# Shaping an antibody Fv against HPr

The target is the phosphocarrier protein HPr from Bacillaceae, possibly one domain of it: MIKKQFIVNKETGFARPAILLVSLAHPFASDIFLECRGKRINLKHSPKSIMDIMDLEIKPGTEIYLKAIGADEVQAIEMIKDSLIKNDYVQ

The starting antibody Fv: VH: EVKLVESGGGLVKLGGSLKLSCAASGFTFSSYFMSWVRQTPEKRLELVAAIYSYTGSAYYPDTVKGLFTISRDNAKNTLYLQMSRLKSEDTALYYCTRGYDDGVLPFTLDYWGQGTSVTVSS VL: DIVLTQSTSSLSASLGDRVTITCRASQDIFDLLSWYQQRPDGTVKLLIYYADDLESGVPSRFSGSGSGTDYSLTITNLEQEDIATYFCQQALLVAPLTFGGGTKLEIK

Predicted starting complex, target first:
Amino acid sequence: MIKKQFIVNKETGFARPAILLVSLAHPFASDIFLECRGKRINLKHSPKSIMDIMDLEIKPGTEIYLKAIGADEVQAIEMIKDSLIKNDYVQ
Amino acid sequence: EVKLVESGGGLVKLGGSLKLSCAASGFTFSSYFMSWVRQTPEKRLELVAAIYSYTGSAYYPDTVKGLFTISRDNAKNTLYLQMSRLKSEDTALYYCTRGYDDGVLPFTLDYWGQGTSVTVSS
Amino acid sequence: DIVLTQSTSSLSASLGDRVTITCRASQDIFDLLSWYQQRPDGTVKLLIYYADDLESGVPSRFSGSGSGTDYSLTITNLEQEDIATYFCQQALLVAPLTFGGGTKLEIK
């Protein structure tokens, strides 16, 4: 199990970051979760997961956590981290 | 210049097998999401297989799962589609397509080959 | 599965006209919609991604719009080279990647 914290950077309403997270998580074997304010969302349940993330109303400065559990958990977190940073969605 | 050139199509009997190839050039092949999209005689477009750049894992719709196998040889810049137990509904023009899975662009298909025709006959 | 419906299967227009092609999704696709042009010779090109972002090298007379479930492609100042079939596509890879049925554009 690997867990990594991020601070949200953009004020775009979080729709595009939610789509990115869910889409990138799909091909990994690991279970991958977004955690925010005590809520945990499984990223592999799209499109429900996208709606659940948007319902969190994540704003700039919000702390979020990505957790991965499985055989490819390290690769999953590193790919997602790199993509969030490349797209300037997190600090 | 990006180029995608499909080959290996043709006439095949019901229940037969066929392997399609797509030769890629003009880009770093291993860095791209690759897929096969077919166009049926009714002109409908359908994704039949995709392979992610970052995991190397494959995606198949239920219609061809267990029947088609996508693979890539990054050393030869070549994408493949192995088709098995072919049915009449597999008759189509098969396109090799390139897309993005790195999170910068949506999973869109920015380059398409010219297609290779597969006809399944009884 | 997400169904994309292009309600108009065929459309005739004159050179210089403005046309609008529509695409409706069976559920919210969060602007993750692309438009493709298939020319009569079978050549396919990406025109629009993210509902309204123009792909590099595509003429500015093409534009995309819409959100939620309702999307449109608009072509202004129609030219002979615009004779083609236009397909919308949703790119949610967790739901099967799907295409609309296409809209064939002819110049009269």

Heavy- and light-chain residues carry the prefixes H: and L: and are numbered sequentially along each chain; unprefixed residues belong to the target. Initially, H:Y52, H:Y54 and H:T55 of CDR-H2 gather around P27. On the light chain, L:F30 covers I19, I50, M51 and M54, L:L32 meets I19, L:Y50 lies against R16, and L:V94 rests on H26.

All structures and binding outcomes here are computed predictions, not measurements.

## CDR-H3 and the surrounding loops

Q: H:G103 grazes L20 and L24, while L:L93 has no lasting target contact. What do H:G103→N and L:L93→Q do?

A: The design underperforms the start in silico and is dropped. It cannot be placed reliably on the target, so contacts offer no explanation.

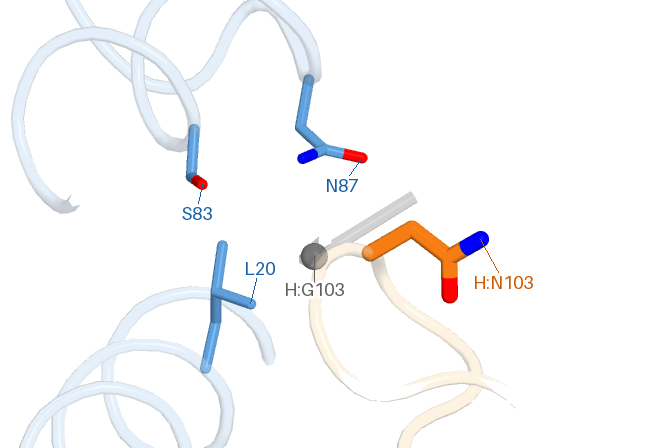
H:G103→N is shown near L20, S83 and N87, with the old side chain gray, the new one orange and target residues blue. Each close-up shows one of several predicted models, with close polar atoms joined by dashes; the description keeps to bonds found in a majority of the models.

Q: H:F107 only brushes S23. What if H:F107→T is paired with L:L93→Y?

A: Predicted binding falls far below the start, which is retained. Again, the modelled placement is too uncertain to interpret.

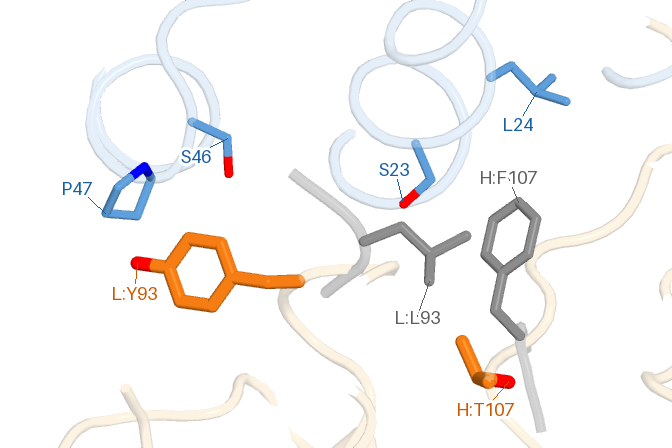
L:L93→Y and H:F107→T are shown with S23, L24, S46 and P47.

Q: H:Y54 hydrogen-bonds to the L24 backbone and touches P27, F28 and M79. How does H:Y54→W fare with H:G103→P, near L20 and L24, and L:L32→V, against I19?

A: This design outperforms the start in silico, and all three replacements carry forward. Tryptophan keeps the tyrosine's contacts and also presses against L24. Proline skims L20 and N87, and valine still meets I19, though L:F30 leaves it. The larger indole may cover the hydrophobic patch more fully, but its effect is not isolated.

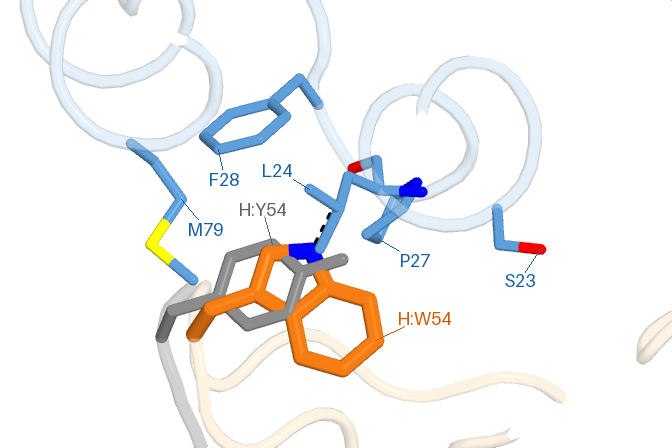
H:Y54→W is shown among S23, L24, P27, F28 and M79.

Q: H:F33 makes no persistent contact, while L:D53 now forms a salt bridge with R16. What follows from H:F33→V and L:D53→E?

A: The pair outperforms the best design so far in silico and is kept. Neither new residue holds onto the target, and L:Y50 loses its packing against R16, so these contacts leave the gain unexplained.

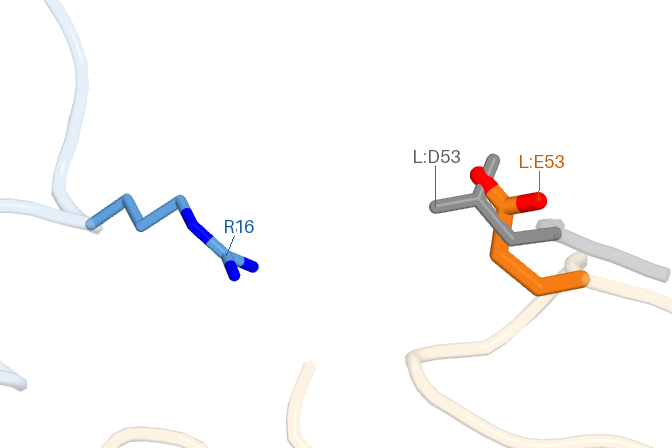
L:D53→E is shown with R16.

Q: H:S57 now hydrogen-bonds to the P27 backbone. H:P103 rests on L20 and L24, its backbone hydrogen-bonded to S23, and L:Y50 grazes R16 and I19. What about H:S57→T, H:P103→T and L:Y50→T?

A: In silico, the design underperforms by a wide margin and is discarded. L:T50 meets R16, but both hydrogen bonds disappear and H:T103 keeps only L24. H:D102 also loses a salt bridge to R16, and H:V104 leaves R16 and I19. Loosening of both heavy-chain loops is a plausible cause.

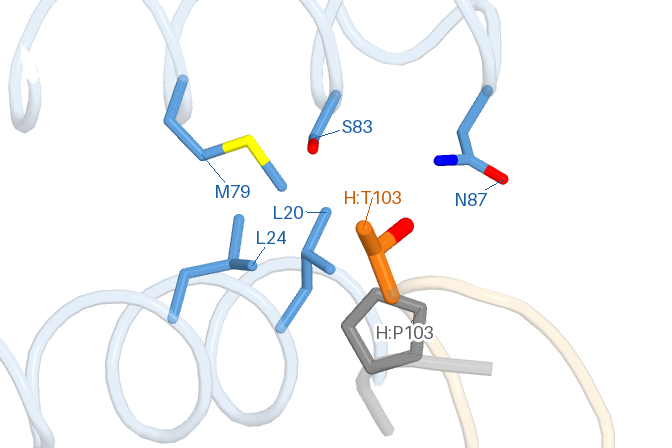
H:P103→T is shown with L20, L24, M79, S83 and N87.

Q: H:P103 covers L20 and L24, and H:V104 touches R16, I19 and L20. How do H:P103→L and H:V104→W compare?

A: They underperform in silico and are not kept. Leucine retains only L24, tryptophan misses I19, and the R16 salt bridge passes from H:D102 to L:E53. Although larger, the new side chains reach less of this helix, suggesting that fit matters more here than hydrophobic bulk.

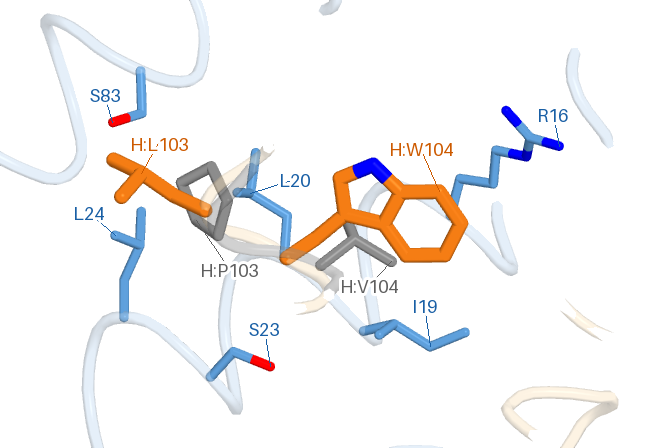
H:V104→W and H:P103→L are shown beside R16, I19, L20 and L24.

## The margins of the interface

Q: H:F29 has no stable target contact, and H:P106 just reaches S23. What comes of H:F29→L and H:P106→S?

A: Together they outperform the best design so far in silico, and both stay. Neither new residue steadily engages HPr, and H:P103 loses its hydrogen bond to S23. An effect on loop shape is possible, but the contacts do not explain the gain.

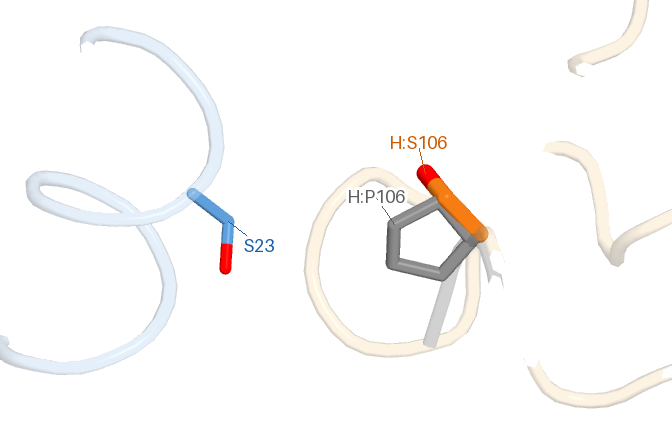
H:P106→S is shown with S23.

Q: Neither H:F107 nor L:L97 consistently touches the target now. What happens with H:F107→G and L:L97→P?

A: The design outperforms in silico and becomes the best design so far. Both positions remain out of contact, but CDR-L3 engages differently: the L:L93 backbone hydrogen-bonds to H26 and L:V94 gains V22 and H45, while L:L92 leaves I50. Glycine and proline alter backbone freedom, so they may help by repositioning their neighbours.

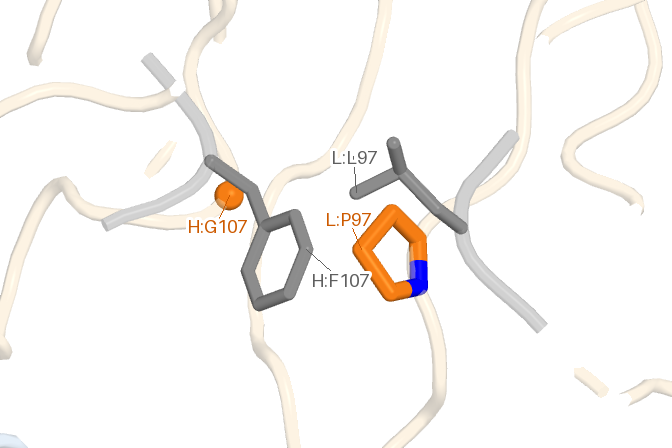
H:F107→G and L:L97→P are shown with no target residue close enough to draw.

## The surface from R16 to F28

Q: H:D102 forms the salt bridge with R16, and H:P103 lies on L20 and L24. What is the effect of H:D102→W with H:P103→I?

A: The pair underperforms heavily in silico and is set aside. The binder shifts, with isoleucine reaching S83, K86 and N87 and tryptophan merely brushing L24 and M79. L:E53 takes over R16, but H:Y52 and H:S57 lose their hydrogen bonds. The new contacts apparently cannot make up for the disturbed ones.

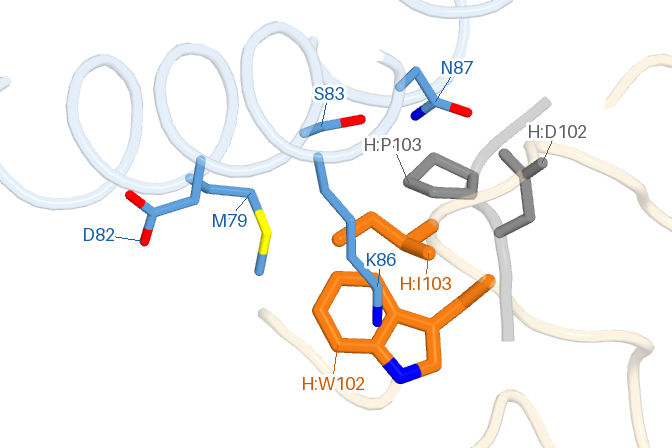
H:P103→I and H:D102→W are shown near M79, S83, K86 and N87, with the old binder laid onto the new pose.

Q: H:Y52 hydrogen-bonds to H26 and leans on H26 and P27, while H:S57 bonds to the P27 backbone. How do H:Y52→M and H:S57→G fare?

A: Computed binding is far poorer, so neither is adopted. Methionine keeps only P27, glycine makes no lasting contact, and L:L93 lets go of H26. Both replacements remove a hydroxyl, which probably undoes the hydrogen bonding around H26 and P27.

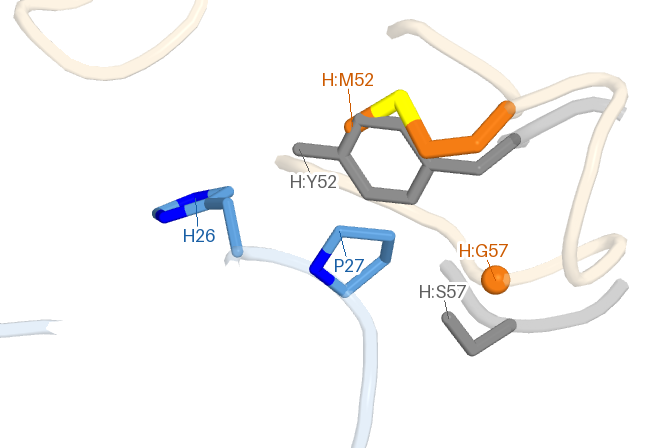
H:Y52→M and H:S57→G are shown with H26 and P27.

Q: L:V94 nestles against V22, H45, S46 and P47. What if L:V94→M accompanies H:Y52→E, replacing the ring on H26 and P27?

A: This design strongly underperforms in silico and is dropped. Glutamate finds no steady partner, methionine touches only H26 and S46, and H:W54 loses L24. A flexible, charged side chain seems a poor substitute for a ring against proline, though methionine may share responsibility.

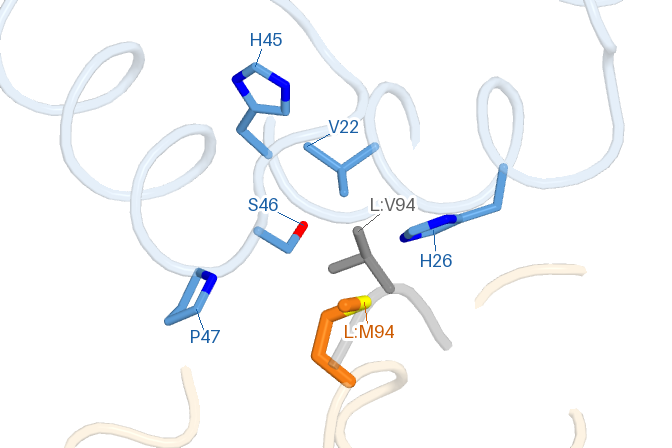
L:V94→M is shown among V22, H26, H45, S46 and P47.

Q: H:W54 spans L24, P27, F28 and M79; H:V104 meets R16, I19 and L20; H:G107 has no regular partner. What do H:W54→R, H:V104→I and H:G107→H produce?

A: They markedly underperform in silico, leaving the best design so far unchanged. Arginine retains only M79, isoleucine loses R16, and L:F30 slips off A15 and M54. Putting a charge on the hydrophobic patch is one likely cost.

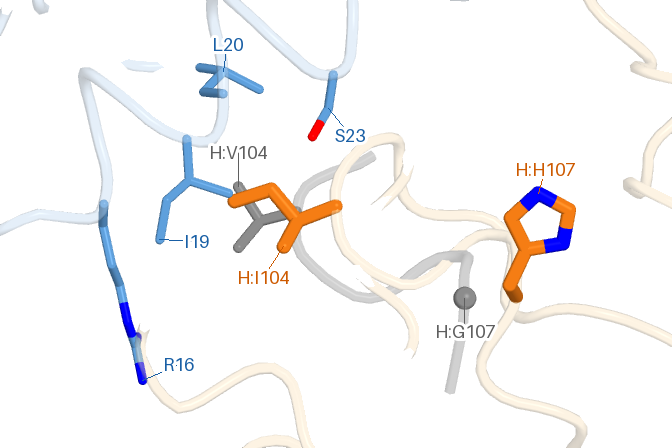
H:V104→I and H:G107→H are shown with R16, I19, L20 and S23.

## CDR-L3 and the heavy-chain loops

Q: With H:P103 on L20 and L24, and L:V94 against V22 and H45 through P47, what results from H:P103→G and L:V94→F?

A: Predicted binding drops sharply, and the pair is discarded. Glycine only grazes L20. Phenylalanine adds H26 and I50 but gives up H45, while H:S57 loses its hydrogen bond and L:F30 loses A15 and M54. A looser CDR-H3, a crowding ring, or both could be responsible.

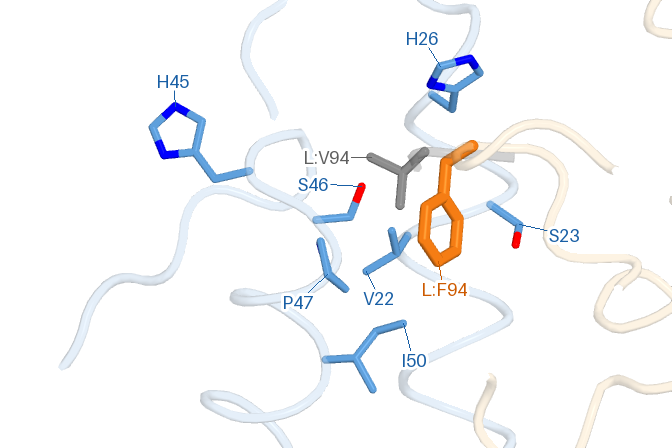
L:V94→F is shown with V22, H26, H45, S46, P47 and I50.

Q: What if L:V94→F, at that same site, comes instead with H:D102→T, replacing the salt-bridge partner of R16?

A: This too underperforms greatly in silico and is not retained. Phenylalanine makes the same contacts as before, and threonine holds none. H:V104 leaves R16 and L:L93 leaves H26. L:Y50 gains a hydrogen bond to R16, apparently too little to offset the lost charge pair and packing.

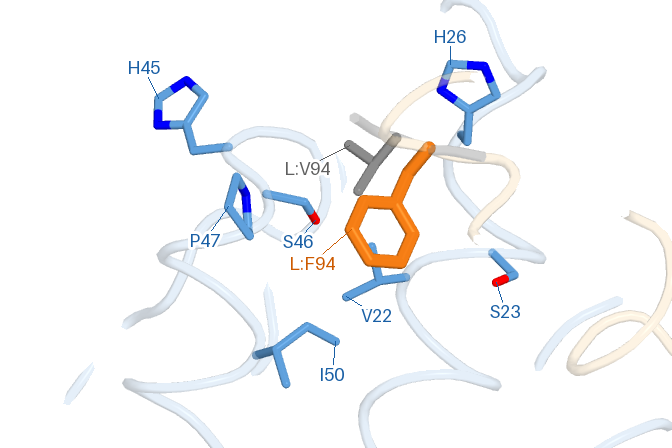
L:V94→F is shown in this design beside V22, S23, H26, H45 and P47.

Q: H:W54 covers the patch around F28, while H:P103 and H:V104 line the helix from R16 to L24. How do H:W54→R, H:P103→G and H:V104→I perform together?

A: In silico they fall far short of the best design so far, which stands. No dependable placement emerges, so the loss cannot be traced to particular contacts.

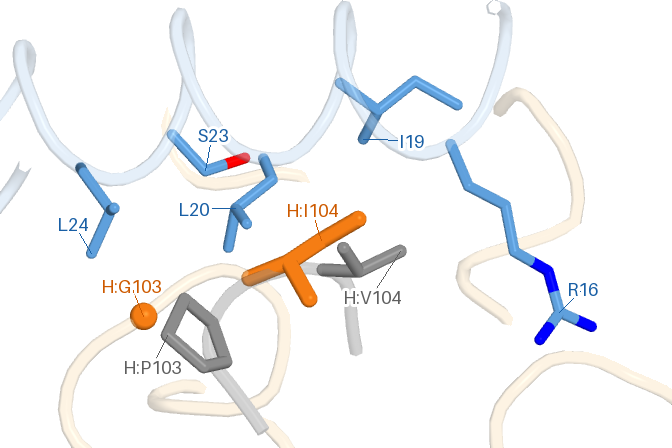
H:V104→I and H:P103→G are shown with R16, I19, L20, S23 and L24.

## The whole interface

The overall best design far outperforms the start in silico, and its interface is predicted with confidence. It carries H:F29→L, H:F33→V, H:Y54→W, H:G103→P, H:P106→S, H:F107→G, L:L32→V, L:D53→E and L:L97→P.

Its sequence: VH: EVKLVESGGGLVKLGGSLKLSCAASGFTLSSYVMSWVRQTPEKRLELVAAIYSWTGSAYYPDTVKGLFTISRDNAKNTLYLQMSRLKSEDTALYYCTRGYDDPVLSGTLDYWGQGTSVTVSS VL: DIVLTQSTSSLSASLGDRVTITCRASQDIFDVLSWYQQRPDGTVKLLIYYADELESGVPSRFSGSGSGTDYSLTITNLEQEDIATYFCQQALLVAPPTFGGGTKLEIK

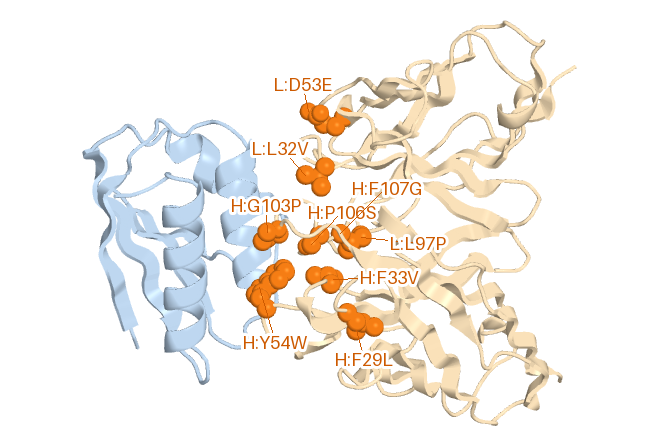
The final complex shows the target in pale blue and the binder in pale orange, with side chains that differ from the start as orange spheres.

The predictions favor aromatic and hydroxyl-bearing side chains in CDR-H2: H:W54 over L24, P27, F28 and M79, H:T55 alongside, and H:Y52 and H:S57 hydrogen-bonding to H26 and the P27 backbone. In CDR-H3, they favor acidic H:D102 opposite R16, followed by compact, nonpolar H:P103 and H:V104 along the helix. On the light chain, L:F30 and L:V32 cover the hydrophobic surface around I19, the L:L93 backbone bonds to H26, and small, branched L:V94 fits against V22 and H45 through P47.

The predictions disfavor charge at H:Y52 or H:W54, losing H:D102 or H:P103, and extra bulk at H:V104 or L:V94, while positions just outside the interface leave room for gains. Because replacements always come in groups, each single-position preference remains an inference.